Fitting a nanobody to a bacterial phosphoesterase

A binder has a chemical problem to solve when greasy and charged groups share a surface: covering the former releases water, but covering the latter is costly unless they get new partners. This site on a bacterial phosphoesterase has both, spread across helices and loops.

The target sequence: MKIAVLSDTHGNYPLAIKMLDRISDLDCIIHLGDVLHDADIIEQALCIPVIKLAGNCDSSPKVKREFLLNICGKSIFLSHGDLYRVKSGIGRIYEKAFSVSADIVLYGHTHVPAVQKKGEILLVNPGSLKEAEVPQSLAIIHLNDTEASAEIILVKDVDLSETLFA

The starting nanobody: QVQLVESGGGLVQAGGSLRLSCAASGYTFSILEMGWFRQAPGKEREGVAAMDTGNGKTLYADSVKGRFTISRDKGKNTVYLQMDSLKPEDTATYYCAALVLRRGGGFTTQWGQGTQVTVSS

Backbone model:
């Protein structure tokens, strides 16, 4: 199973769509917030299921700030990360993930991509696709019955040469 | 559905300047790039300038580098082509174009109706 994870798009959904269109065989997309409007546009444009949650810049009472997802026998804790003060370290979000027996944590907010393992928990931050951010990135999660892995994809490393001039 | 409307064409003397505008309307969320093409009588349509709407990266034909500048407004629904140091060989119909994501993936190009630019010597 292949899942794209993005966060902190801040209105830059055109770049998100171009990046995602380059990824073959996506089963779903996870958008970790900031902002939900981008996640809605991405879902409509690509016709791929988008799992959405609200970030600190979102004000939608109907969309959760966090939740636990079960896929391929893995438990995945989703949060934008601001509620766990992830700019000050992963300790609080790790403790929450441990308390709910999560295998994977997906978080954002810092605009800094990261793949970390603490104990048996894989912690993944896709980074940001905000305009002018350095670096701009997303993550790919690979899941099967026995394994979970993550990779960071930097925008600068992807050939987006499919242009009007091509 | 995306519609493109160009404006700002006209007659100008060599060495002069002109600014073209292209306003996009309709389903503009599907626009991934915007740009300008031109076609002189008896010639093939050629790319002039393009801009990625996500990261703002620009691309220019060699024949216009340093003379033409593509830009956009804050809302990103309008692009401009500033044309400086115009030459008679820049005389053409200028078309706005948008690279648009199709439903189900892949891309297509949406075209405007064109605006005439005539550069006299």
């Amino acid at each position: 199973m292949k899942i794209a994870v993005l966060s902190d798009t801040h209105g830059n959904y055109p770049l998100a769509i171009k990046m995602l269109d380059r990824i073959s065989d996506l089963d779903c997309i996870i958008h970790l917030g900031d902002v939900l409007h981008d996640a809605d546009i991405i879902e409509q444009a690509l016709c791929i299921p988008v799992i959405k949650l609200a970030g600190n810049c979102d004000s939608s009472p109907k969309v959760k700030r966090e939740f636990l997802l079960n896929i391929c026998g893995k438990s995945i804790f989703l949060s934008h990360g601001d509620l766990y003060r992830v700019k000050s370290g992963i300790g609080r979000i790790y403790e929450k993930a441990f308390s709910v027996s999560a295998d994977i944590v997906l978080y954002g907010h810092t605009h800094v991509p990261a793949v970390q393992k603490k104990g048996e928990i894989l912690l993944v931050n896709p980074g940001s696709l905000k305009e002018a951010e350095v670096p701009q990135s997303l993550a790919i999660i690979h899941l099967n019955d026995t394994e979970a892995s993550a990779e960071i994809i930097l925008v600068k490393d992807v050939d987006l040469s499919e242009t009007l001039f091509a | 559905q995306v519609q493109l409307v160009e404006s700002g064409g006209g007659l100008v003397q060599a060495g002069g300047s002109l600014r073209l505008s292209c306003a996009a309307s309709g389903y503009t969320f599907s626009i991934l790039e915007m740009g300008w093409f031109r076609q002189a009588p008896g010639k093939e349509r050629e790319g002039v300038a393009a801009m990625d709407t996500g990261n703002g990266k620009t691309l220019y034909a060699d024949s216009v580098k340093g003379r033409f500048t593509i830009s956009r407004d804050k809302g990103k629904n309008t692009v401009y082509l500033q044309m400086d140091s115009l030459k008679p060989e820049d005389t053409a119909t200028y078309y706005c174009a948008a690279l648009v994501l199709r439903r189900g993936g892949g891309f297509t190009t949406q075209w405007g109706q064109g605006t005439q630019v005539t550069v006299s010597s």

All structures and binding effects here were computed rather than measured, and may be mistaken. Numbering runs sequentially along each chain instead of following an antibody scheme. Every swap was in the binder, and each mutant was compared with the template, the best design up to that point.

The first mutant was F29Q+G35I+A50W. In the CDR1 loop, F29 rested on target I41 and G35 grazed target L164, while A50 in CDR2 met target F165. For this variant, the predicted strength of binding shrank. No reliable complex emerged, though the larger residues at 35 and 50 may have lacked room.

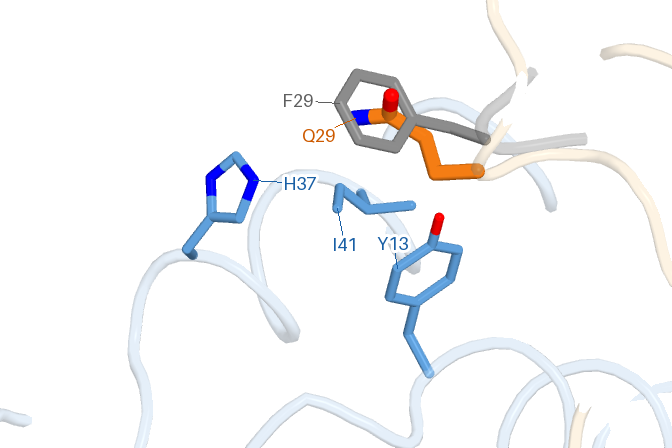
F29Q laid onto the template's pose near target Y13, H37 and I41, with the old side chain gray, the new one orange and target residues blue. Each close-up shows one of several predicted models, with close polar atoms joined by dashes; only those that persist from model to model count as bonds in the text.

S30L changed a CDR1 serine that had no steady target contact. In our computational screen, it was predicted to weaken binding. The mutant could not be placed with confidence, so contacts offered no explanation.

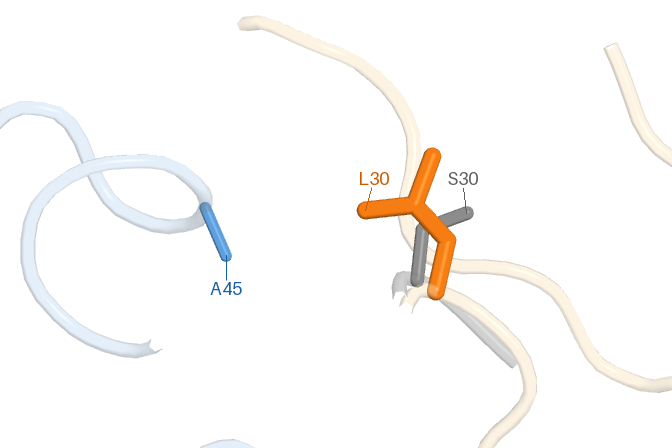
S30L beside target A45.

F29Y+L32V+L101F altered three hydrophobic residues. F29 touched target I41, L32 lay against target P14, I17 and K18, and L101 in CDR3 met target I17 and A45. Predicted binding stayed about where it was. The pose was uncertain, and the starting design remained the template.

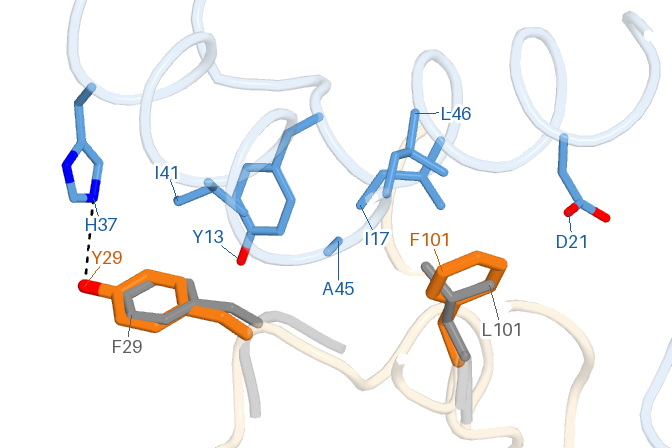
L101F and F29Y with target Y13, I17, D21, I41, A45 and L46.

In T28L+G35P+N55D, T28 had no regular partner, while G35 and CDR2's N55 only brushed target L164 and N12, respectively. The variant's modelled affinity decreased. There was no dependable structure to inspect, but proline may have disturbed the backbone at 35.

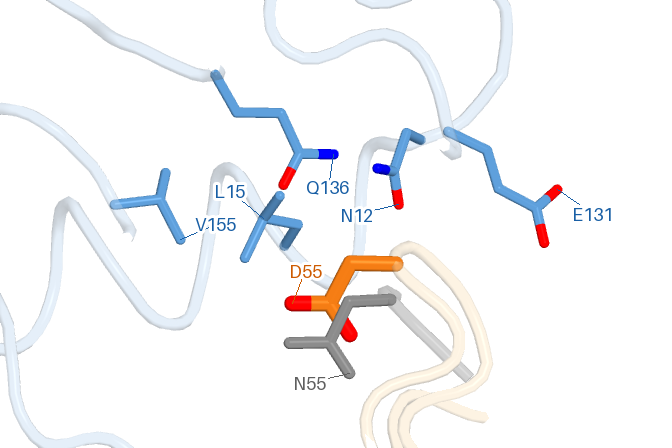
N55D with target N12, L15, E131, Q136 and V155.

E33L replaced a CDR1 glutamate that formed a salt bridge with target K18, lay against T163 and L164, and hydrogen-bonded to the L164 backbone. The computed strength of binding fell, with no clear pose. Leucine can make neither polar interaction, which probably accounted for the loss.

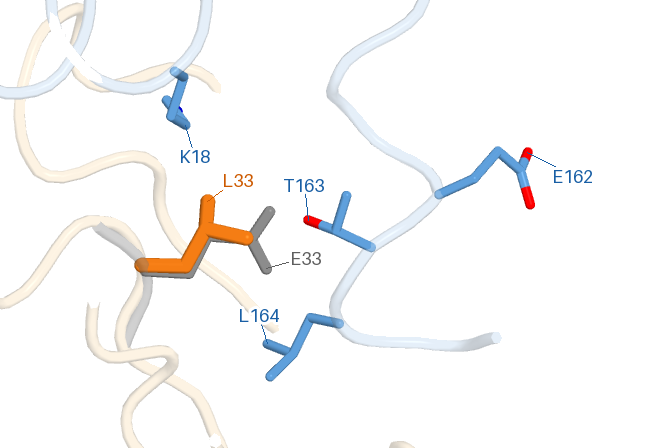
E33L with target K18, E162, T163 and L164.

T28V+E33L+A98F paired that same swap with changes at the uninvolved T28 and at CDR3's A98, which skimmed target L164. It was predicted to weaken binding. The geometry was again unresolved, and the added hydrophobic groups apparently did not make up for the missing glutamate.

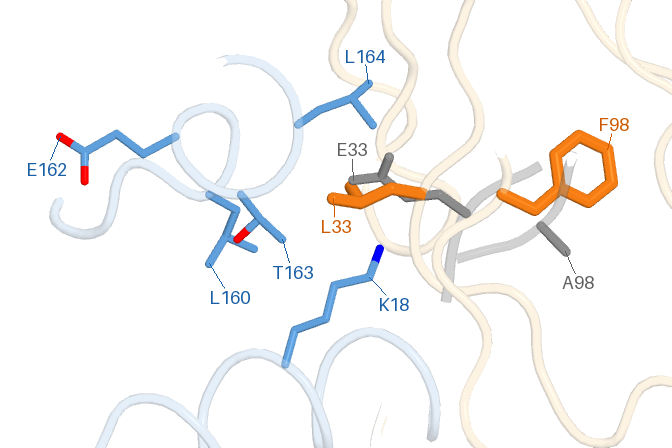
E33L and A98F with target K18, L160, E162, T163 and L164.

S30L+T53A+L101Y changed the partnerless S30, T53 at the edge of target P14, and L101 on target I17 and A45. Predicted binding went up, and this became the template. Y101 kept the old contacts, added target L46 and D21, and hydrogen-bonded to D21. L30 reached target A45, and binder R103 and G104 bonded to the backbone of target Q44 and A45, respectively. Tyrosine plausibly suited a greasy patch bordered by an acid. Since S30L alone had fared worse, the gain seemed to need at least one of its companions.

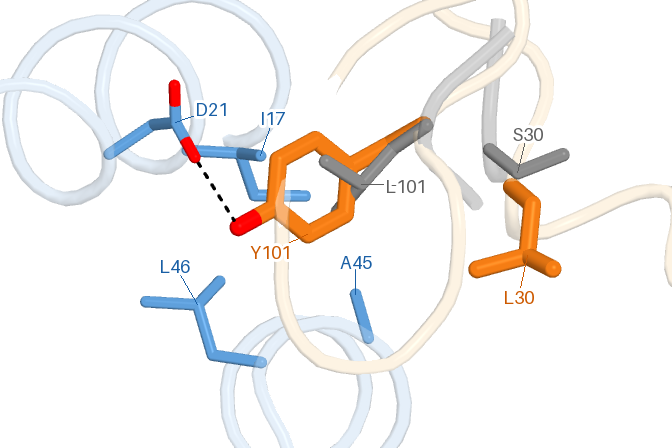
L101Y and S30L with target I17, D21, A45 and L46.

Next came L30Q+G54M+N55S. L30 sat on target A45, G54 lightly touched target G11, Y13 and P14, and N55 now hydrogen-bonded to target E131. The variant's expected affinity decreased. M54 pressed more closely on glycine's neighbours, but Q30 had no steady contact, S55 touched E131 without the bond, and R103 lost its bond to target Q44. Those losses may have outweighed the extra packing.

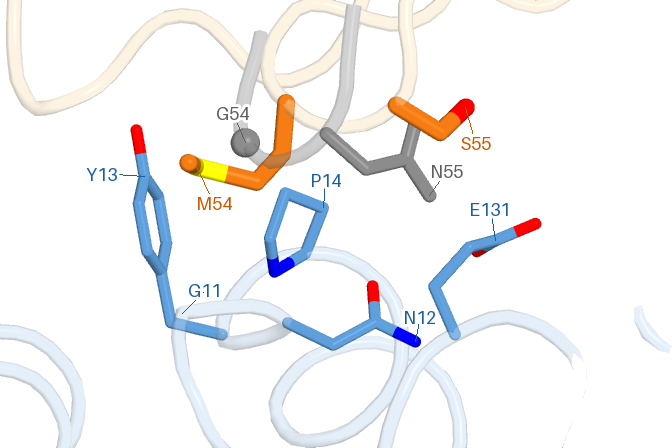
G54M and N55S with target G11, N12, Y13, P14 and E131.

F29A+L30I+K57L involved F29, by then against target Q44, L30 on target A45, and CDR2's K57, just reaching target E131. The predicted strength of binding grew, and all three swaps were carried forward. I30 nestled among target Y13, I41, Q44 and A45, while A29 made no lasting contact and L57 stayed marginal. The backbone bonds to target Q44 and A45 disappeared, as did L32's contact with target I17. Branched isoleucine may have fitted better between the helices, although its effect was not isolated.

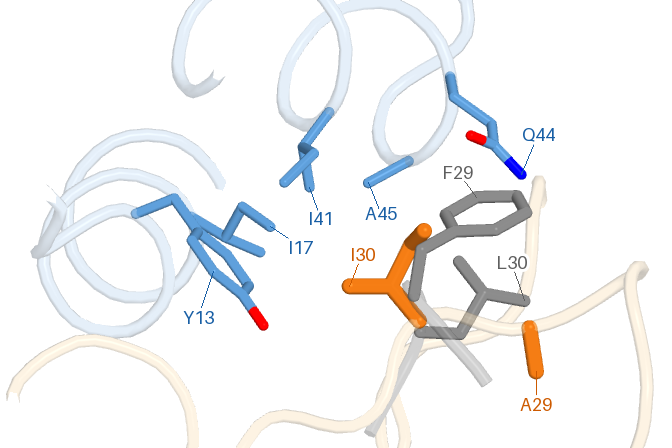
L30I and F29A with target Y13, I17, I41, Q44 and A45.

L32K+E33D+A98V changed L32 on target P14 and K18, E33 with its links to target K18 and L164, and A98 beside L164. The screen predicted much weaker binding and gave no trustworthy pose. A lysine near target K18 could be repelled, and aspartate might be too short to reproduce glutamate's bonds.

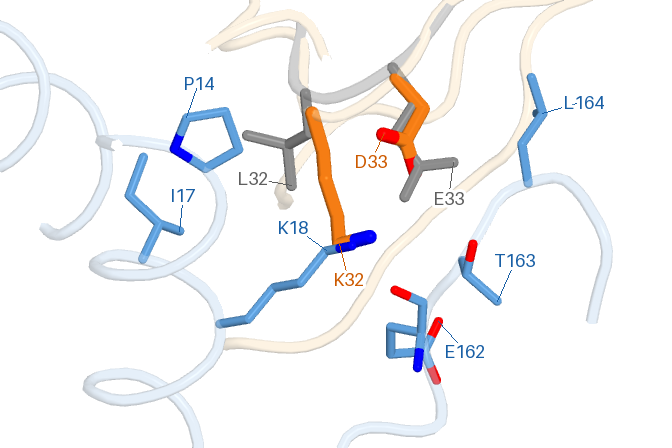
E33D and L32K laid onto the template's pose, with target P14, I17, K18, T163 and L164.

L32E+A50L+Y101F revisited L32 on target P14 and K18, along with A50 on target F165 and Y101, bonded to target D21. Computed binding went down sharply, and the arrangement was left in doubt. Possible causes were a charge on a nonpolar contact, crowding at 50 and removal of the tyrosine hydroxyl.

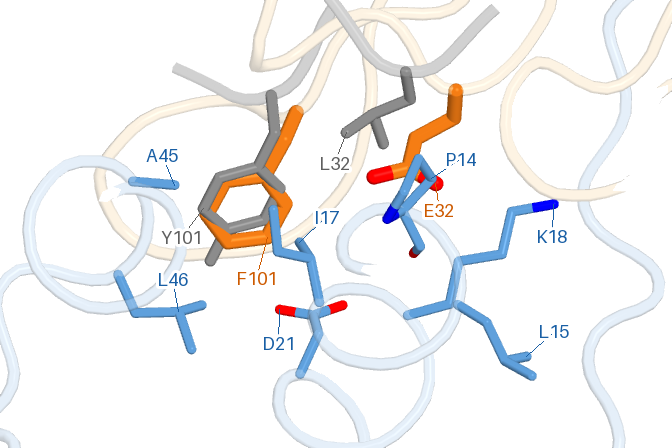
Y101F and L32E with target P14, I17, K18, D21, A45 and L46.

In Y27D+G54S+Y101L, Y27 grazed target Q44, G54 skirted target G11, Y13 and P14, and Y101 spanned target I17, D21, A45 and L46. The variant's predicted affinity decreased greatly. D27 had no stable partner, L101 touched only D21, with no hydrogen bond, and I30 lost target Y13, I41 and Q44. Gains included S54 against target P14 and L15 and a salt bridge from binder D52 to target K18. These apparently could not offset the looser hold at 101 and 30.

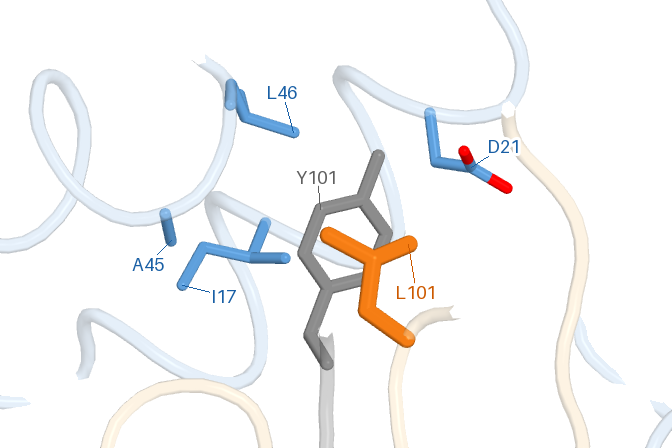
Y101L with target I17, D21, A45 and L46.

D52N removed the charge from a CDR2 aspartate that rested on target P14. Its salt bridge with target K18, present in the starting design, was absent in the template. The modelled strength of binding grew substantially, making this the new template. N52 kept P14 and hydrogen-bonded to target N12. Binder N55 gave up its own bond to N12 for a backbone-to-backbone bond with target G11, L32 shifted from target K18 to Y13, and I30 left target Q44. A neutral amide probably cost less to shield from water than an unpaired acid, and it could also donate a hydrogen bond.

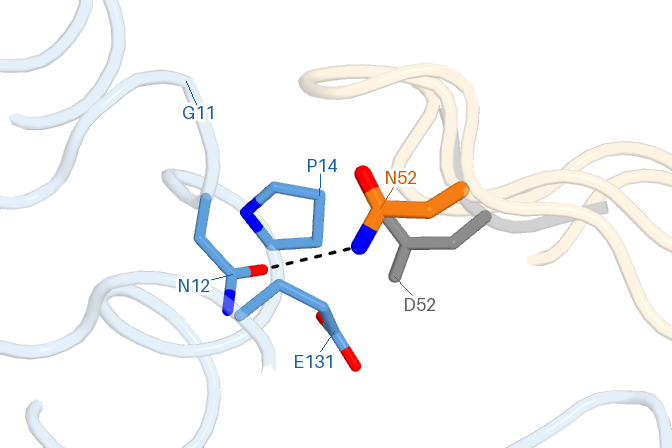
D52N with target G11, N12, P14 and E131.

L59K swapped a CDR2 leucine lying against target F165. It was predicted to leave binding essentially unchanged and was not kept. K59 held the contact and added a hydrogen bond to the F165 backbone, a gain perhaps cancelled by the cost of taking water from lysine's charge.

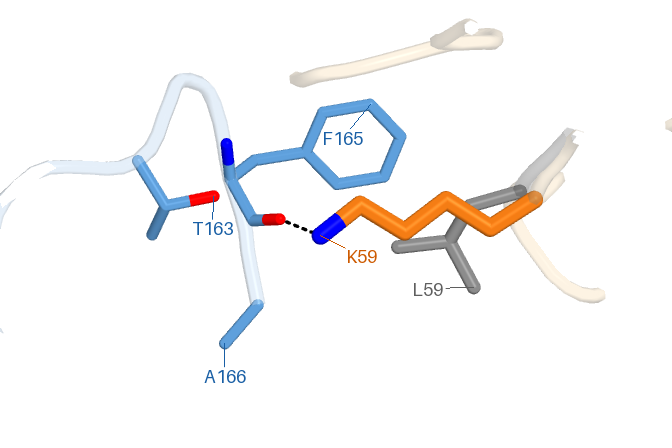
L59K with target T163, F165 and A166.

I31V+N52H+R103F changed I31, whose backbone bonded to target Y13, N52 at target N12 and P14, and R103 on target C47. Expected binding went down steeply. H52 kept the N12 bond but lost P14, V31 scarcely reached Y13, and F103 lay on target Q44. Binder L32 also lost Y13, and N55 lost its bond to target G11. The bulkier histidine may have displaced the nearby loops, though the other swaps could have contributed.

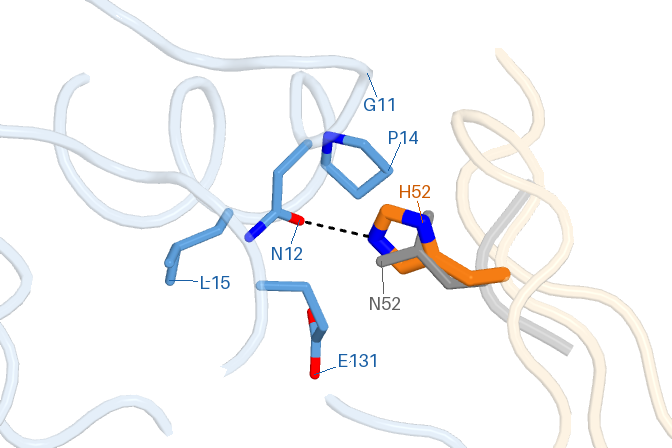
N52H with target G11, N12, P14, L15 and E131.

N55S+L59K+F107L altered N55, bonded to target G11 and E131, L59 on target F165, and CDR3's F107, which covered target K18, D21 and E162. The variant's computed affinity decreased. S55 kept E131 but lost G11, K59 still met F165, and L107 reached only E162. Binder I31 and L32 lost their links to target Y13 and L99 lost target T163, although I30 and L32 regained target Q44 and K18. L59K alone had been neutral, so the smaller residues at 55 and 107 were the likelier causes.

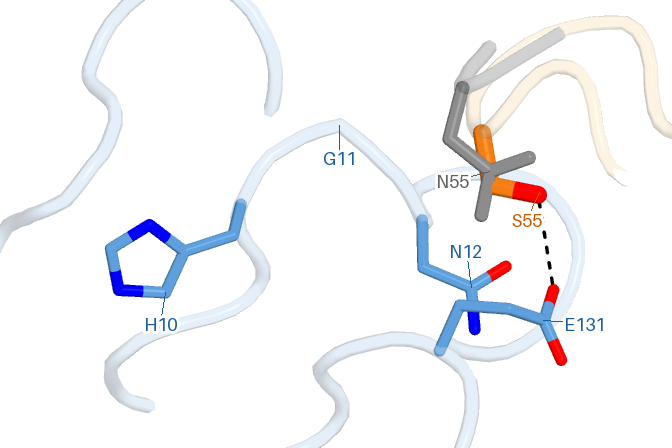
N55S with target H10, G11, N12 and E131.

L32F put an aromatic ring where leucine lay against target Y13 and P14. The predicted strength of binding shrank dramatically. No convincing complex was found, but the single swap suggested that this spot could not accommodate a larger, stiffer side chain.

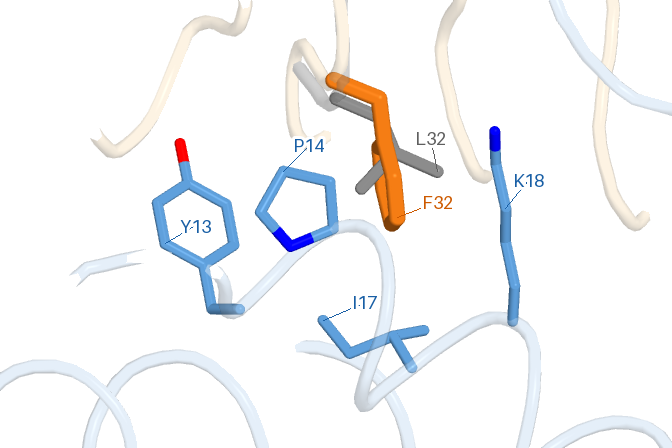
L32F with target Y13, P14, I17 and K18.

I31Y+N55Y+F107I changed I31 at target Y13, N55 at target G11 and E131, and F107 across target K18, D21 and E162. It was predicted to weaken binding greatly. Y31 only brushed target Y13 and P14, Y55 lay on target V155 and L160 instead of its old partners, and I107 retained just E162. Binder L32 moved from Y13 back to K18. Lost hydrogen bonds and reduced coverage at 107 probably both mattered.

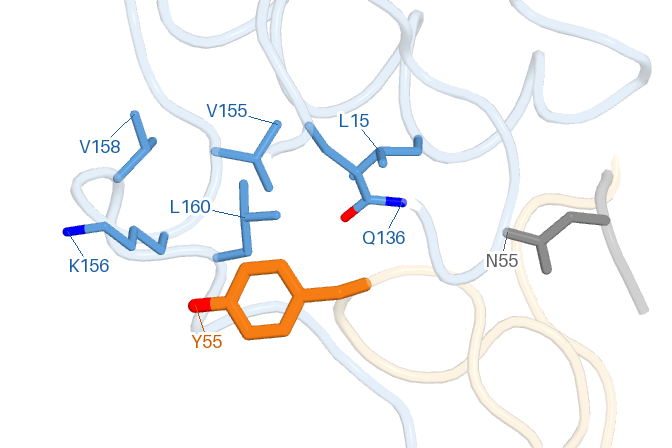
N55Y, with the old binder laid onto the new pose, near target L15, Q136, V155, K156, V158 and L160.

The best design overall was the template produced by D52N. It carried F29A+S30I+D52N+T53A+K57L+L101Y, had a confidently modelled interface, and was predicted to bind far better than the start.

Its sequence: QVQLVESGGGLVQAGGSLRLSCAASGYTAIILEMGWFRQAPGKEREGVAAMNAGNGLTLYADSVKGRFTISRDKGKNTVYLQMDSLKPEDTATYYCAALVYRRGGGFTTQWGQGTQVTVSS

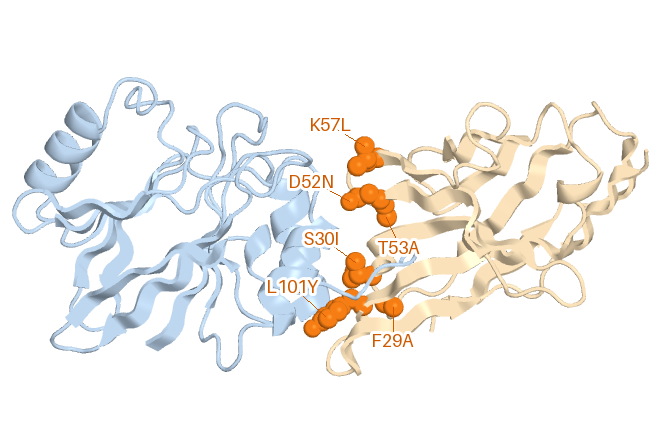
The whole final complex, with the target pale blue, the binder pale orange and side chains that differ from the start as orange spheres.

Along the target's helices, the predictions favored isoleucine at binder position 30 for target Y13, I41 and A45, and leucine at 32 for Y13 and P14. They also favored tyrosine at 101, covering target I17, A45 and L46 while bonding to D21, and phenylalanine at 107 over K18, D21 and the nearby E162. The preferences at 30, 101 and 107 rested on combined swaps and were less certain. Binder F37, A50, L59 and L99 supplied nonpolar cover for target T163 to F165, with lysine tolerated at 59.

For polar contacts, the predictions favored glutamate at 33 for target K18 and the L164 backbone, and neutral asparagine at 52 for target N12, the clearest single gain. Asparagine at 55 appeared to suit target G11 and E131. They argued against leucine at 33 and phenylalanine at 32 and, more tentatively, against charge at 32, bulk at 50 or 52, and giving up the ring at 101 or 107.